Our target was RuvA from a Marinimicrobia bacterium, a subunit of the complex that drives Holliday junction branch migration. The site was a patch of short helices and loops, and the binder an antibody Fv.

The target sequence: MIESIKGILNKKDPTLAIIDVGGIRLGVNITLSTYEKLGDIDASIELLTYLNVREDIMELYGFFDSSERYLFKQLTSVNGIGPKSALNILSGTSPNSFKKNIINGDIGSLTSIPGIGTKTAKRIIIELKDKFIDGGETVDLGFQLDSNEKDTIDDVVKVLLSLGYNRNLIDKAVSKIATKEVLKDDLENIIKMTLKKL

The starting design: VH: QVQLQQSGAELVKPGASVKLSCKASGYTFTSGVSQWVKQRPGQGLEWIGEINTDNGEENYNQKFKGKATLTVDTSSSTAYMQLSSLTSEDSAVYYCANLGGVLLYWGQGTTLTVSS VL: DVVMTQTPLSLPVSLGDQASISCRSSQSLLDSDGNNYLHWYLQKPGQSPKLLIYKASNRASGVPDRFSGSGSGTDFTLKISRVEAEDLGVYFCSQNWTSPLTFGGGTKLEIK

All structures and binding changes here came from computer prediction, with nothing measured. Numbering runs sequentially along each chain; H: and L: mark the binder's heavy and light chains, and unprefixed residues are the target's.

In the first trial, H:Y105A/L:D31F likely made a far looser binder than the starting design. H:Tyr105 had rested against Thr15, and L:Asp31 had hydrogen-bonded to Ser94 and Ser97. Alanine lacks the ring and phenylalanine cannot make those bonds, but the variant could not be placed reliably, so the cause stayed uncertain.

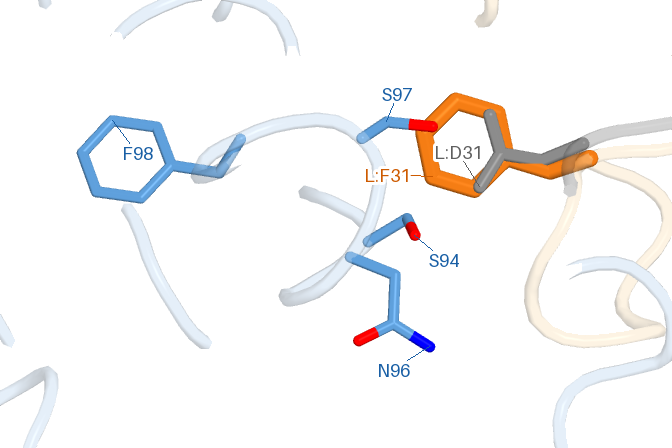
L:D31F laid onto the earlier pose near Ser94 and Ser97, with the old side chain gray, the new one orange and target residues blue. Each close-up shows one of several predicted models, with close polar atoms joined by dashes; the text follows the consensus of the predictions, so the two can differ.

Checked in silico, H:G100F looked like a binding upgrade and became the working design. In CDR-H3, the glycine's backbone had hydrogen-bonded to Asn88, whereas the phenylalanine only grazed Asn88 and Ser91. Contacts disappeared elsewhere too, so they did not explain the gain.

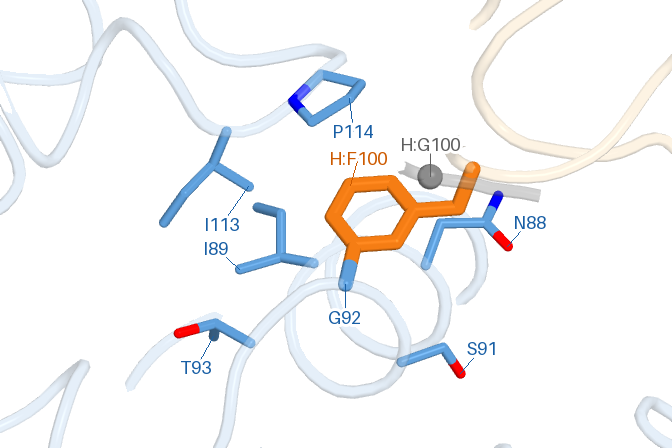
H:G100F beside Asn88, Ser91 and Gly92.

With L:Y54N, the complex was predicted to be much looser than with the working design. This framework tyrosine had lain against Leu32, Tyr35 and Glu36, while asparagine hardly reached Leu32 and Glu36. A small amide presumably could not replace a broad ring against that helix.

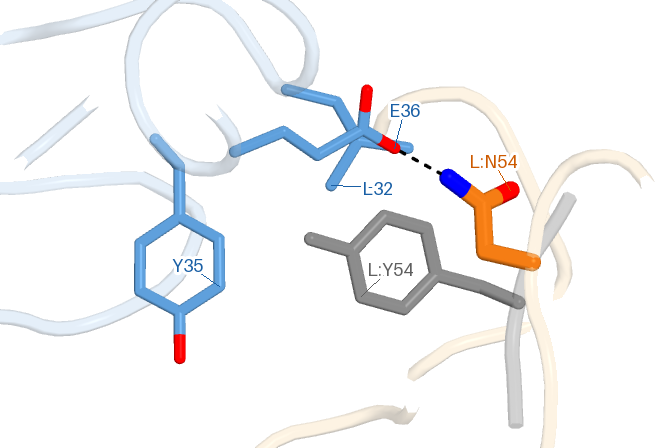
L:Y54N facing Leu32, Tyr35 and Glu36.

H:V33I/H:L99R was computed to be binding-neutral and was set aside. Isoleucine added Pro114 to the valine's contact with Gly115. Where leucine had brushed Asn88, arginine bonded to it through its backbone and leaned on Pro114. More contact brought no evident benefit.

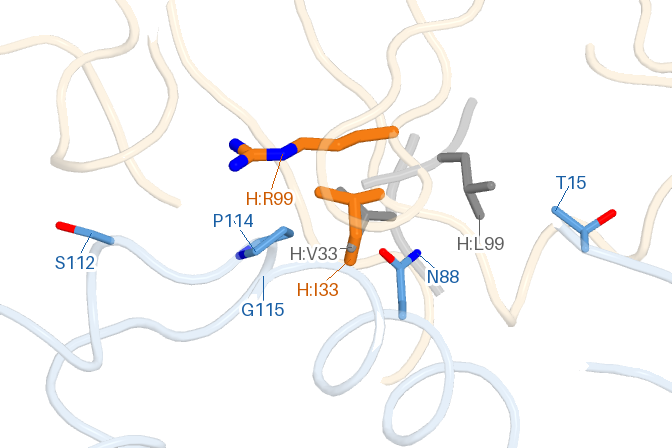
H:V33I/H:L99R near Asn88, Pro114 and Gly115.

In the model, H:E57V/H:F100M seemed to hurt badly. H:Glu57 had hydrogen-bonded to Thr120 and the backbone of Gly117; valine, short and nonpolar, merely skimmed that loop. Methionine at H:100 settled against Thr15. Losing the carboxylate was a plausible cause, though the mutations were not separated.

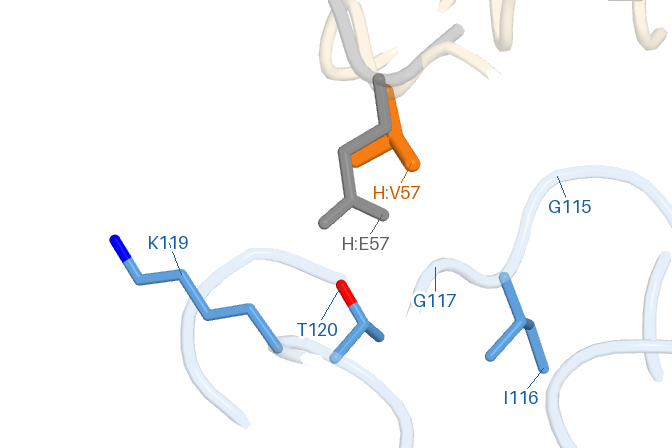
H:E57V beside Gly117, Lys119 and Thr120.

Next, H:D54E/L:N96T likely made a tighter binder, and both mutations entered the working design. H:Asp54 had bonded to Ser85; glutamate kept a bond there and reached the backbone of Gly82, at a helix start where exposed NH groups welcome a carboxylate. L:Thr96 just brushed Ser112, where asparagine had held no lasting contact. Meanwhile the H:Gly101 backbone bonded to Asn88, and H:Leu103 met Pro14 and Leu32. Neither mutation could take sole credit.

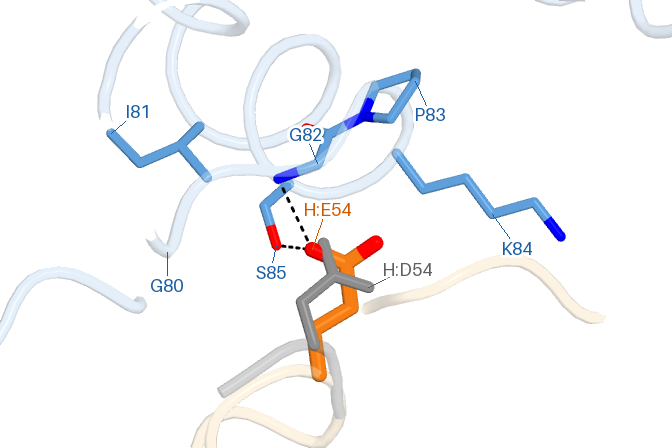
H:D54E beside Gly82, Lys84 and Ser85.

L:T98Q/L:S99L looked like a wash in silico and was left out. Glutamine gave up the threonine's hydrogen bond to Ser112. Leucine kept a backbone bond to Ser112 and packed against Pro114, so loss and gain may have cancelled.

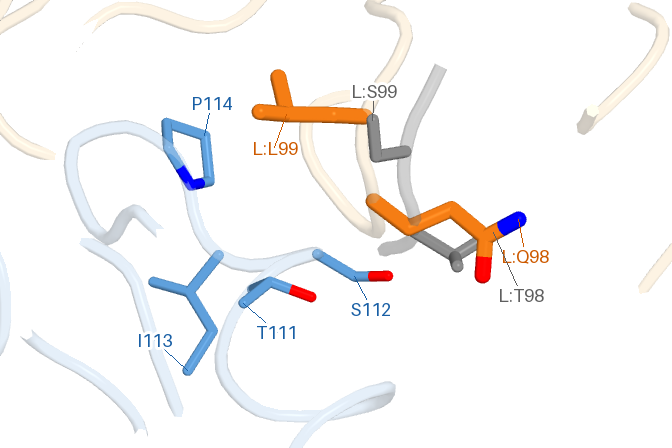
L:T98Q/L:S99L along Ser112, Ile113 and Pro114.

The complex bearing H:V33T/H:G101P was likely far looser. Threonine retained little of the valine's packing on Pro114 and Gly115. Proline touched Leu32, Ser91 and Gly92, but the glycine's backbone bond to Asn88 vanished. Proline has no backbone NH and stiffens a loop, either of which might have mattered.

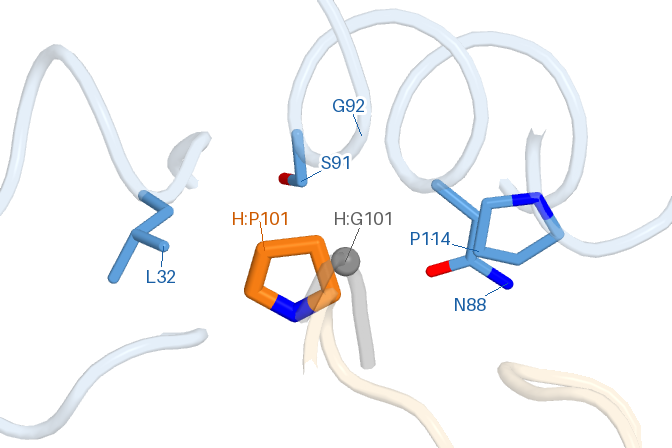
H:G101P among Leu32, Asn88, Ser91 and Gly92.

H:F100H/H:G101M was a large predicted loss for binding. In the working design, H:Phe100 now nestled among Thr15, Leu87, Asn88 and Ser91. Histidine hydrogen-bonded to Asn88 and Ser91 but lost Leu87. Methionine reached Gly92 and Pro114, yet the backbone bond from H:101 to Asn88 disappeared again, hinting that glycine suited this spot.

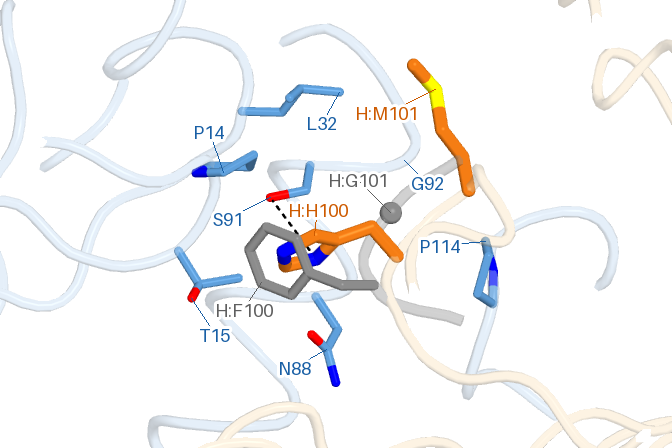
H:F100H/H:G101M near Thr15, Asn88, Ser91 and Pro114.

The H:S31T/H:V33A/H:L103V/L:S99T change seemed to hurt modelled binding. H:Thr31 lost the serine's hold on Lys84, and the smaller H:Ala33 and H:Val103 drew back from Pro114 and Gly115 and from Pro14 and Leu32, respectively. L:Thr99 still touched Ser112, without the backbone bond. These losses may have added up.

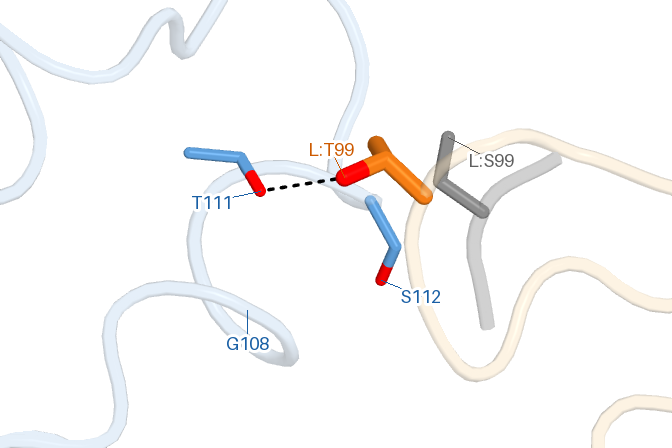
L:S99T beside Thr111 and Ser112.

H:T28S/H:S31Y/H:V33P/H:F100Y likely made the binder neither tighter nor looser, so the working design stood. H:28 had no stable contact either way. H:Tyr31 traded a bond to Lys84 for packing on Thr15 and Lys84, and proline preserved the valine's contacts. H:Tyr100 lost Leu87 but bonded to Ser91 and the Ile30 backbone, apparently a fair exchange.

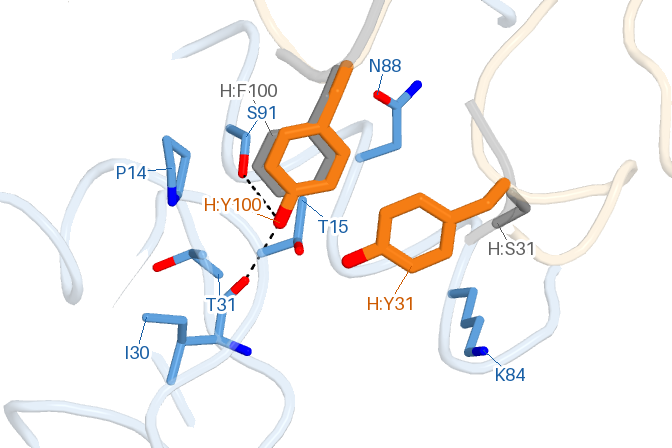
H:S31Y/H:F100Y near Thr15, Ile30, Lys84 and Ser91.

Checked in silico, H:E54G looked like a severe downgrade. The glutamate's bonds to Gly82 and Ser85 went, glycine offered nothing in return, and several other contacts slipped. As a lone mutation, it argued that this side chain helped anchor CDR-H2.

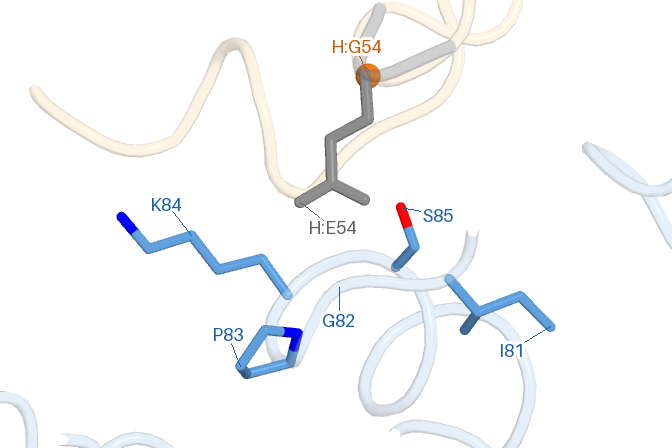
H:E54G beside Gly82 and Ser85.

The complex bearing L:N58K/L:W97Y/L:T98Q/L:S99L was likely tighter, and this became the working design. L:Lys58 packed against Glu36, an opposite charge that asparagine had only grazed. L:Tyr97, like the tryptophan, scarcely touched Ser112, and L:Gln98 again lost the bond there. L:Leu99 kept its backbone bond and spread across Ser112, Ile113 and Pro114. Since L:T98Q/L:S99L alone had looked neutral, the gain probably required at least one of the other mutations.

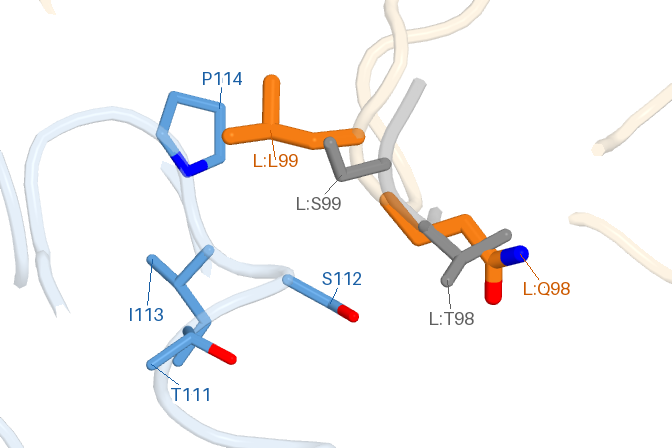
L:T98Q/L:S99L against Ser112, Ile113 and Pro114.

H:T28I was predicted to be binding-neutral and was not kept. Threonine had only brushed Lys84 and isoleucine made no persistent contact, suggesting that this position contributed little.

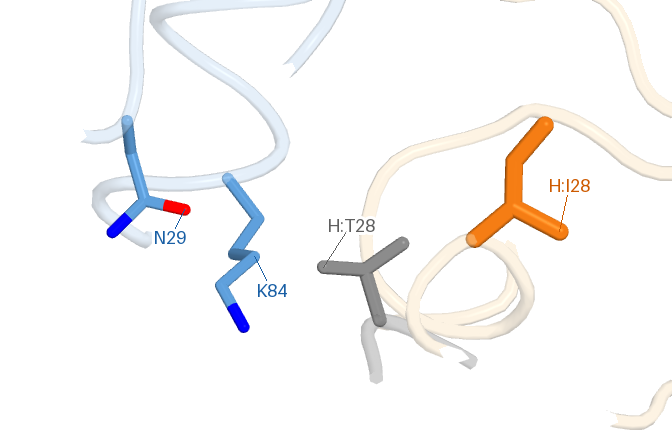
H:T28I near Asn29 and Lys84.

The best design overall therefore carried H:D54E/H:G100F/L:N58K/L:N96T/L:W97Y/L:T98Q/L:S99L. It was predicted to bind far better than the start, with a confidently modelled interface.

Its sequence: VH: QVQLQQSGAELVKPGASVKLSCKASGYTFTSGVSQWVKQRPGQGLEWIGEINTENGEENYNQKFKGKATLTVDTSSSTAYMQLSSLTSEDSAVYYCANLFGVLLYWGQGTTLTVSS VL: DVVMTQTPLSLPVSLGDQASISCRSSQSLLDSDGNNYLHWYLQKPGQSPKLLIYKASKRASGVPDRFSGSGSGTDFTLKISRVEAEDLGVYFCSQTYQLPLTFGGGTKLEIK

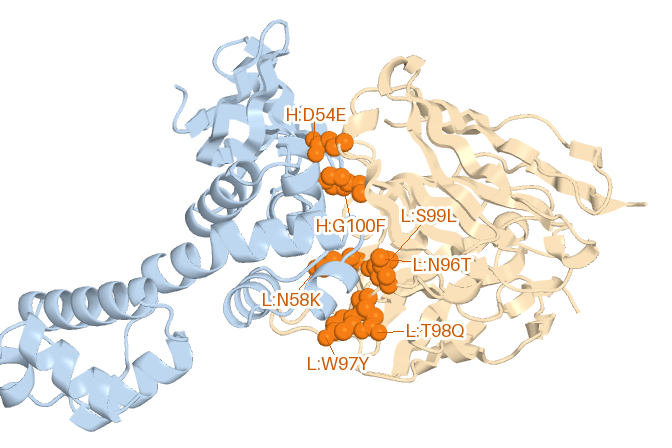
The final complex, with the target pale blue, the binder pale orange and side chains that differ from the start as orange spheres.

So what did this target want? The predictions favored carboxylates in CDR-H2, with glutamate at H:54 for Gly82 and Ser85 and, less certainly, at H:57 for the stretch from Gly117 to Thr120. They favored aromatic rings too: tyrosine at L:54 against Leu32, and phenylalanine, or perhaps tyrosine, at H:100 near Thr15. Evidence from combined mutations supported glycine at H:101 for its backbone bond to Asn88, valine-sized or slightly larger nonpolar residues at H:33 by Pro114 and Gly115, and lysine at L:58 facing Glu36 together with the remodelled CDR-L3.

The clearest things to avoid were stripping the side chain from H:54 and shrinking L:54. The predictions also urged caution about replacing H:Gly101, trimming H:Val33 or H:Leu103, disturbing H:Tyr105 and L:Asp31 together, or putting nonpolar side chains where the target offered hydrogen bonds.